The site on this HTH cro/C1-type domain-containing protein posed a problem of mixed chemistry. Across its helices and loops, an arginine, a glutamate and several amide side chains lay among small and medium-sized hydrophobic residues, so a binder had to cover nonpolar surface while accommodating the polar groups beside it. The binder was a nanobody (VHH). All effects on binding described here, like the structures behind them, came from structure prediction and were not measured in a laboratory.

The target sequence was: MPRSTGSPPWVVDNRRRVGEQIRAARLRAQLTQEAVANRCEMERPNYVRIERGQASATLDTLFLIANALGVPLADLVR

The starting nanobody was: EVQLVESGGGLVQAGGFLRLSCELRGSSFNLYNMAWFRQAPGKEREFVAGMIARSKYAEFVKGRFTISRDNAKSTVYLQMSSLKPEDTAIYFCARIKLGSVGFRESDMDYWGRGTQVTVSS

This is the structural model for those sequences.
Amino acid sequence: MPRSTGSPPWVVDNRRRVGEQIRAARLRAQLTQEAVANRCEMERPNYVRIERGQASATLDTLFLIANALGVPLADLVR
Amino acid sequence: EVQLVESGGGLVQAGGFLRLSCELRGSSFNLYNMAWFRQAPGKEREFVAGMIARSKYAEFVKGRFTISRDNAKSTVYLQMSSLKPEDTAIYFCARIKLGSVGFRESDMDYWGRGTQVTVSS
């Protein structure tokens, strides 16, 4: 079933914020986007879209990213 | 069926170097974080180096040991340089439980059998 509109702006804003927090955590860990994607067994472009807030990551994916970055998921989504 | 297989131990002169390897068999490697511990005779097993996101090292090996991983080979390495007689121990590879962020023994779910490193003066 096609949707007539995208996600609400509030949801989009929060997705971007979470993506930015993931990026910040990755940079603090001195990891490349490719390294994190490889650790999560995902394709690099899909990981990059998550950091940019351009993809709606699954909960499982967020836990795997948190594991690769060595932080609790709570740190990435607050 | 999950196994950690260490190799690369041996006898070396003080000031020398060794590279330890640990291959994870029987499970995905990429998802897991890894650590090295060591145990000298008569002592408790102690943390040496770990790799979650960034590498972390025990103070007594800082600047001398480097941990690294090769996901294609399902292997974690411990490159040891400037070895001292007090580094003599059995070195164990350990796999960190998914979601754990610490390097305590209780954070590990599987251990290798260990490989002996002996540093003569």

Residues were numbered sequentially along each chain, without an antibody numbering scheme. Each variant carried one nanobody mutation and was compared with the template, meaning the best design up to that point, initially the starting nanobody.

Arg54→Gly, in CDR2, was predicted to bind far worse. The arginine had rested against the target's Ala29, whereas the glycine variant could not be placed on the target with confidence. Removing the side chain probably gave up that packing and may also have loosened the loop.

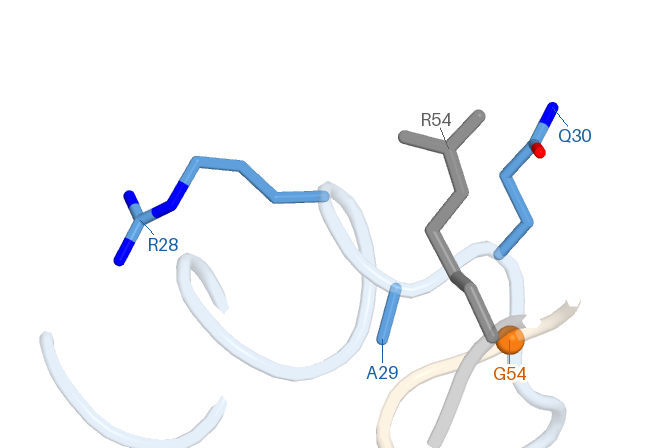
Arg54→Gly is shown with the old side chain in gray, the new residue in orange, and target Arg28, Ala29 and Gln30 in blue. These views use one predicted model apiece and draw its polar contacts as dashes; the text counts only contacts that most of the models share.

Gly99→Ser, in CDR3, was predicted to destabilize the complex severely. The glycine backbone had formed a hydrogen bond with the target's Asn67, and no reliable binding mode emerged with serine. Glycine fits tight spaces and adopts backbone angles that other residues resist, and either property may have been needed here.

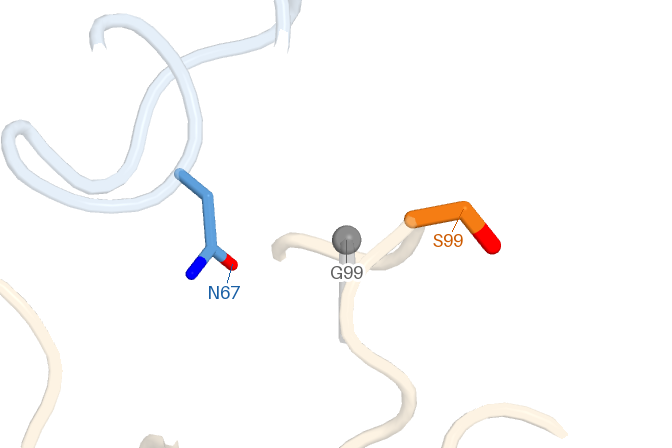
Gly99→Ser is shown beside target Asn67.

Arg54→Gln was predicted to bind better, and this variant became the template. Glutamine kept the arginine's contact with the target's Ala29 and added a hydrogen bond to its Gln30. A neutral amide may have suited this edge of the site better than a positive charge, particularly with the target's Arg28 nearby.

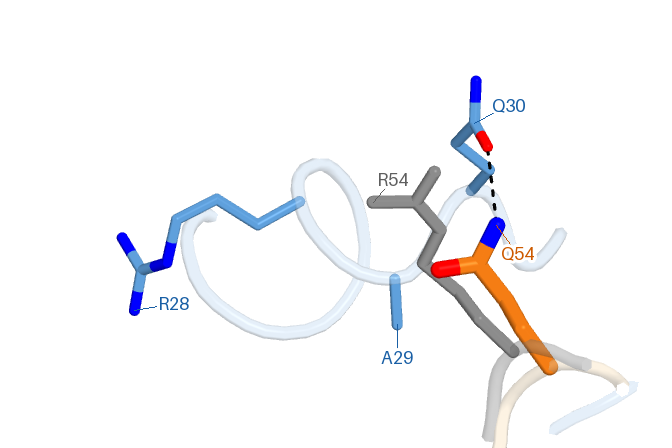
Arg54→Gln is shown with target Arg28, Ala29 and Gln30.

In CDR1, Leu31→Asn was predicted to diminish binding sharply. Leucine had lain against the target's Cys40, Glu41 and Leu64 while its backbone hydrogen-bonded to Asn67. The asparagine variant had no dependable bound structure, suggesting that a polar side chain of similar size could not replace the hydrophobic packing.

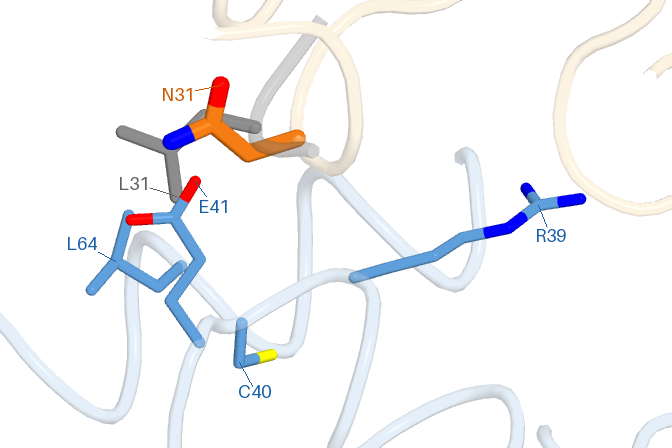
Leu31→Asn is shown among target Arg39, Cys40, Glu41 and Leu64.

The neighboring mutation Asn30→Asp was predicted to bind much worse. Asparagine had hydrogen-bonded to the backbone of the target's Asn38, used its own backbone to bond with Arg39, and packed against Arg39 and Glu41. With aspartate, the nanobody's placement became uncertain. Aspartate has nearly the same shape, but its side chain cannot donate a hydrogen bond, and its charge may have been repelled by Glu41.

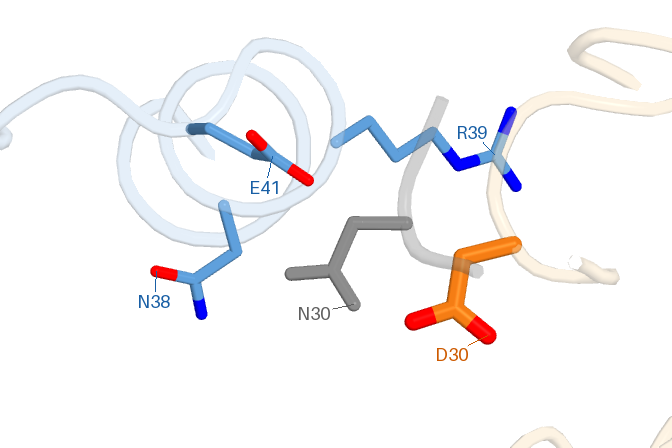
Asn30→Asp is shown with target Asn38, Arg39 and Glu41.

Leu31→Glu was predicted to destabilize the complex greatly. Leucine's packing on the target's Cys40, Glu41 and Leu64 gave way to a model with no trustworthy interface. A carboxylate here would probably have been partly buried and close to the like charge of Glu41, both of which are costly.

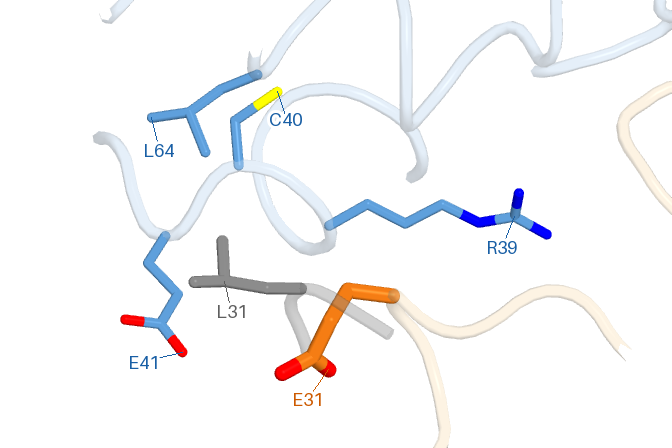
Leu31→Glu is shown against target Arg39, Cys40, Glu41 and Leu64.

With Asn33→Tyr, also in CDR1, the nanobody was predicted to bind far worse. The asparagine had made a hydrogen bond to the target's Arg39, while the tyrosine variant found no convincing orientation. The ring may have been too large for the space, and its hydroxyl too distant to take over the bond.

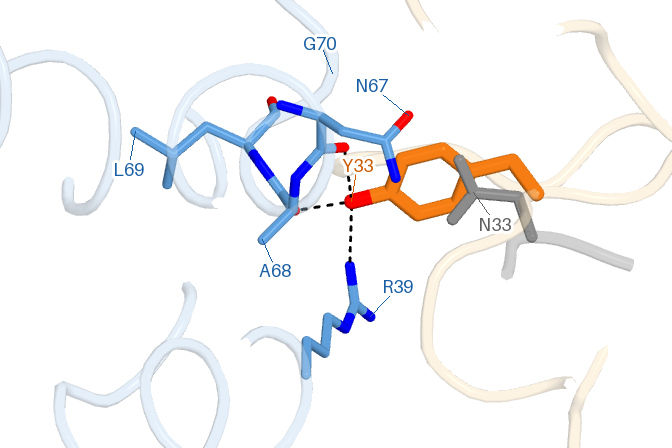
Asn33→Tyr is shown near target Arg39, Asn67, Ala68, Leu69 and Gly70.

Asn30→Tyr was predicted to diminish binding severely. The compact amide had fitted against the target's Asn38, Arg39 and Glu41, and its replacement left the complex poorly defined. An aromatic ring probably could not reproduce that close approach to the target backbone.

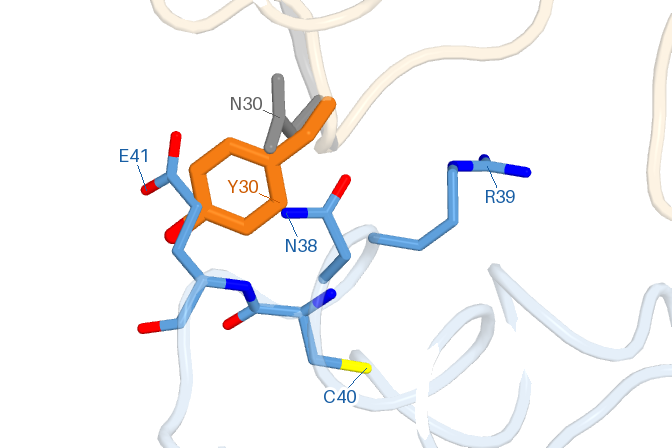
Asn30→Tyr is shown superimposed on the template's pose, with target Asn38, Arg39, Cys40 and Glu41.

Gln54→Leu was predicted to bind much worse. Leucine still touched the target's Ala29 but could not hydrogen-bond to Gln30. Elsewhere, the nanobody's Ile52 and Val101 gained packing on the target's Gly70 and Val71, respectively, while its Leu31 lost contact with the target's Leu64. Alongside the arginine and glycine results, this suggested that position 54 needed both reach and a polar tip.

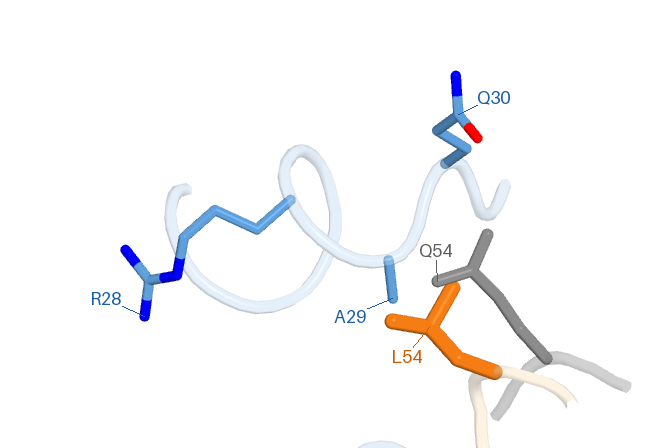
Gln54→Leu is shown beside target Arg28, Ala29 and Gln30.

Leu31→Phe was predicted to destabilize the complex. Like leucine, phenylalanine packed against the target's Cys40, Glu41 and Leu64, and its backbone now bonded to Arg39 as well as Asn67. These contacts did not explain the decline. A hydrophobic ring appeared more tolerable than asparagine or glutamate, but its shape may have fitted less well than leucine's.

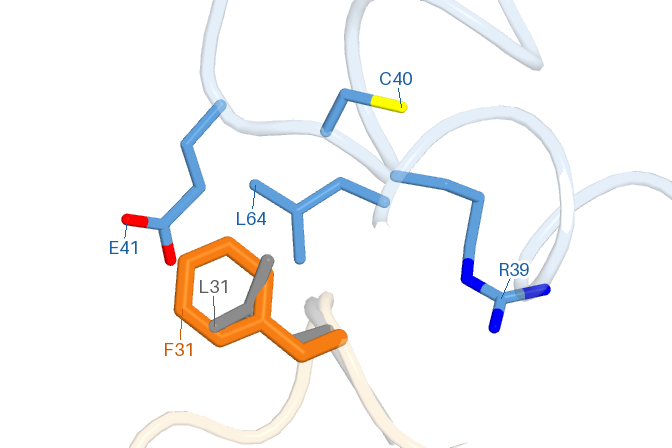
Leu31→Phe is shown with target Arg39, Cys40, Glu41 and Leu64.

Ser28→Asn, in CDR1, was predicted to diminish binding greatly. Serine had hydrogen-bonded to the target's Glu41, and the variant yielded no reliable complex. Asparagine can also donate hydrogen bonds, so the short reach and geometry of the hydroxyl probably mattered.

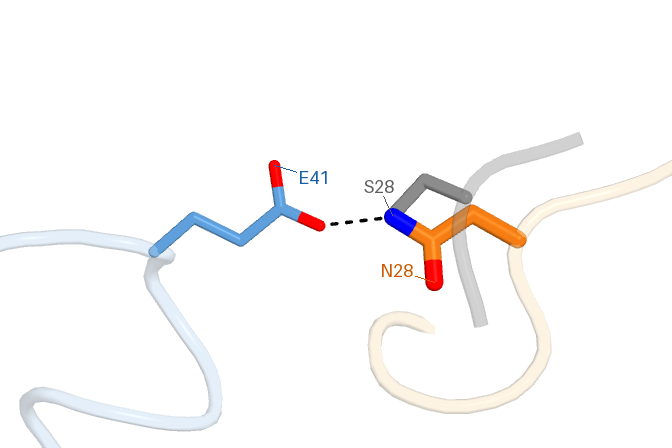
Ser28→Asn is shown next to target Glu41.

The Asn30→Arg variant was predicted to bind far worse. Although arginine might in principle have paired with the target's Glu41, no credible arrangement replaced the asparagine's bonds to Asn38 and Arg39. Acidic, aromatic and basic replacements had all fared badly, which pointed to a need for a small, neutral hydrogen-bond donor.

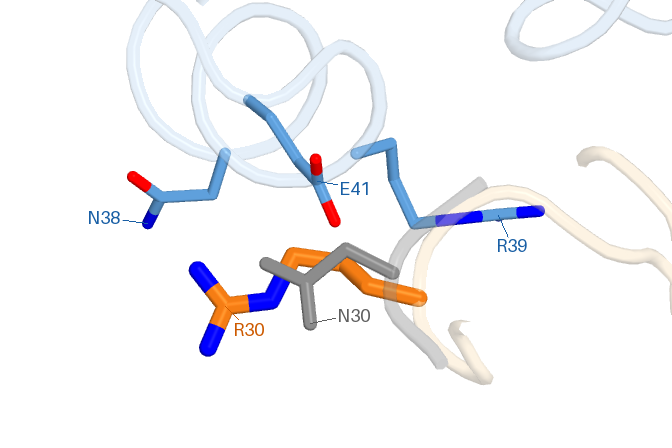
Asn30→Arg is shown near target Asn38, Arg39 and Glu41.

In CDR3, Leu98→Tyr was predicted to destabilize the complex severely. Leucine had only grazed the target's Asn67, whereas tyrosine packed against Phe63, Leu64 and Asn67 and hydrogen-bonded to the backbone of Phe63 and Leu64. The nanobody's Val101 also gained contact with the target's Val71, but its Leu31 no longer reached the target's Leu64. The ring may have made its contacts at the expense of CDR1's fit, so a richer local interface did not mean a better predicted complex.

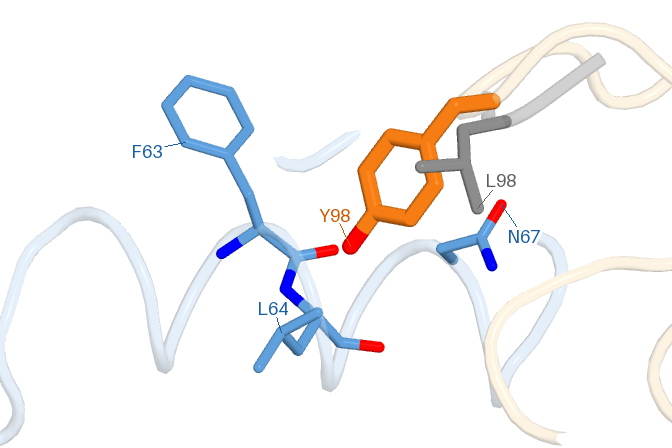
Leu98→Tyr is shown with target Phe63, Leu64 and Asn67.

Ile52→Ala, in CDR2, was predicted to bind much worse. Isoleucine had engaged the target's Arg39 through a backbone hydrogen bond, and the alanine variant could not be positioned reliably. Since alanine has the same backbone groups, that contact alone did not explain the result. The branched side chain may have held the loop in shape.

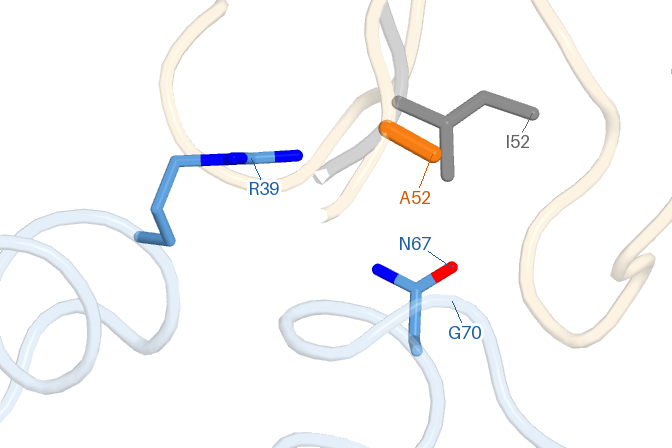
Ile52→Ala is shown among target Arg39, Asn67 and Gly70.

Leu98→Met was predicted to boost binding, and it joined Gln54 in the template. Where leucine had scarcely reached the target's Asn67, methionine packed against both Leu64 and Asn67, with no contact lost elsewhere. Its flexible, unbranched chain probably extended to this surface without the crowding that a rigid tyrosine ring could cause.

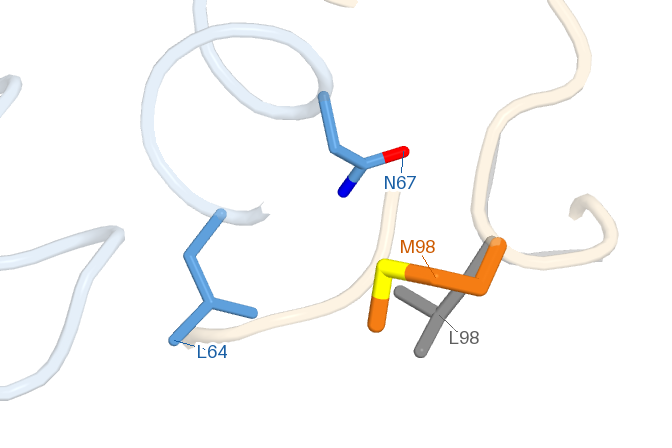
Leu98→Met is shown beside target Leu64 and Asn67.

Phe29→Lys, in CDR1, was predicted to diminish binding sharply. Phenylalanine had made no consistent contact with the target, yet the lysine variant lacked a well-defined binding mode. Direct contacts offered no explanation. A hydrophobic residue here often anchors CDR1 to the nanobody core, so a charge may have unsettled the adjacent binding residues.

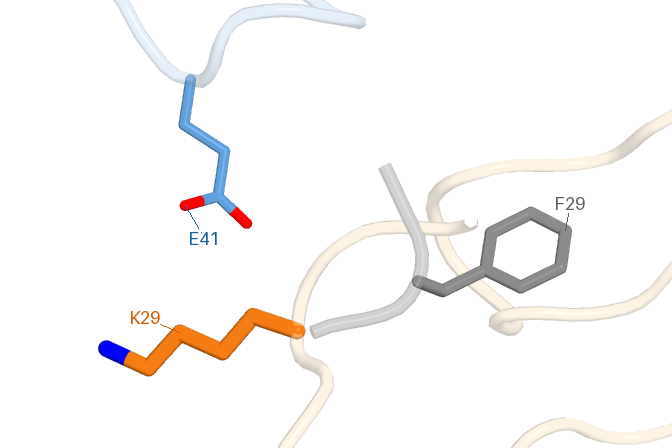
Phe29→Lys is shown superimposed on the template's pose, with target Glu41.

Leu31→Tyr was predicted to bind worse. Tyrosine retained leucine's packing on the target's Cys40, Glu41 and Leu64 and its backbone bond to Asn67, adding a hydrogen bond to Glu41 and a backbone bond to Arg39. However, the nanobody's Met98 lost contact with the target's Leu64. As with phenylalanine, the ring seemed able to cover this patch but too bulky to match leucine's fit.

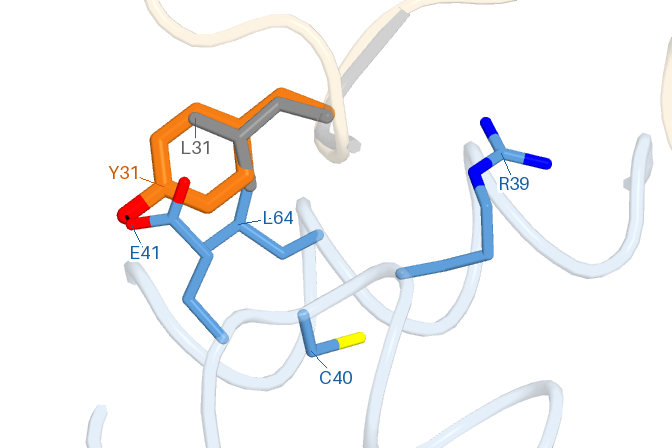
Leu31→Tyr is shown against target Arg39, Cys40, Glu41 and Leu64.

The best design overall carried Arg54→Gln and Leu98→Met. It was predicted to bind far better than the starting nanobody, and its interface was modelled with confidence.

Its sequence was: EVQLVESGGGLVQAGGFLRLSCELRGSSFNLYNMAWFRQAPGKEREFVAGMIAQSKYAEFVKGRFTISRDNAKSTVYLQMSSLKPEDTAIYFCARIKMGSVGFRESDMDYWGRGTQVTVSS

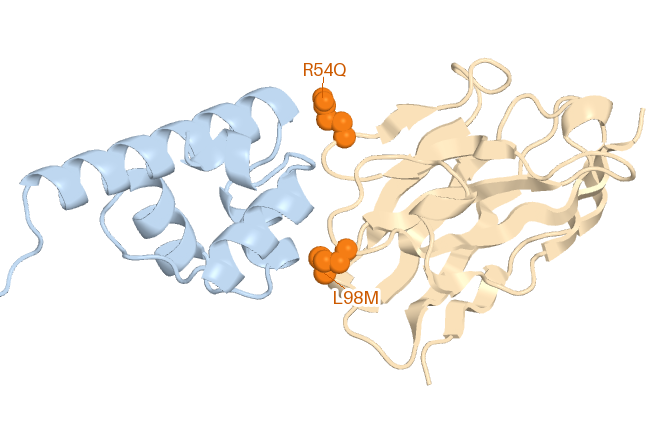
The whole final complex is shown with the target in pale blue, the nanobody in pale orange, and the side chains from Arg54→Gln and Leu98→Met as orange spheres.

Taken together, the predictions favored a binder with compact polar side chains in CDR1: Ser28 for the target's Glu41, Asn30 for its Asn38 and Arg39, and Asn33 for its Arg39 and the backbone of Asn67. They favored nonaromatic hydrophobic residues around the target's Leu64, supplied by the nanobody's Leu31 and Met98. At nanobody position 54 they preferred a long, neutral, polar side chain against the target's Ala29, although glutamine's hydrogen bond to the target's Gln30 was absent from the final model and may not have been the source of its advantage. They also favored keeping the nanobody's Phe29, Ile52 and Gly99, probably to preserve loop shape.

The changes to avoid, according to the predictions, were added bulk or charge at the nanobody's small polar positions, an amide or acid at 31, aromatic rings at 31 or 98, and glycine or leucine at 54. A close fit that left neighboring contacts intact was predicted to serve this target better than larger side chains that made new hydrogen bonds.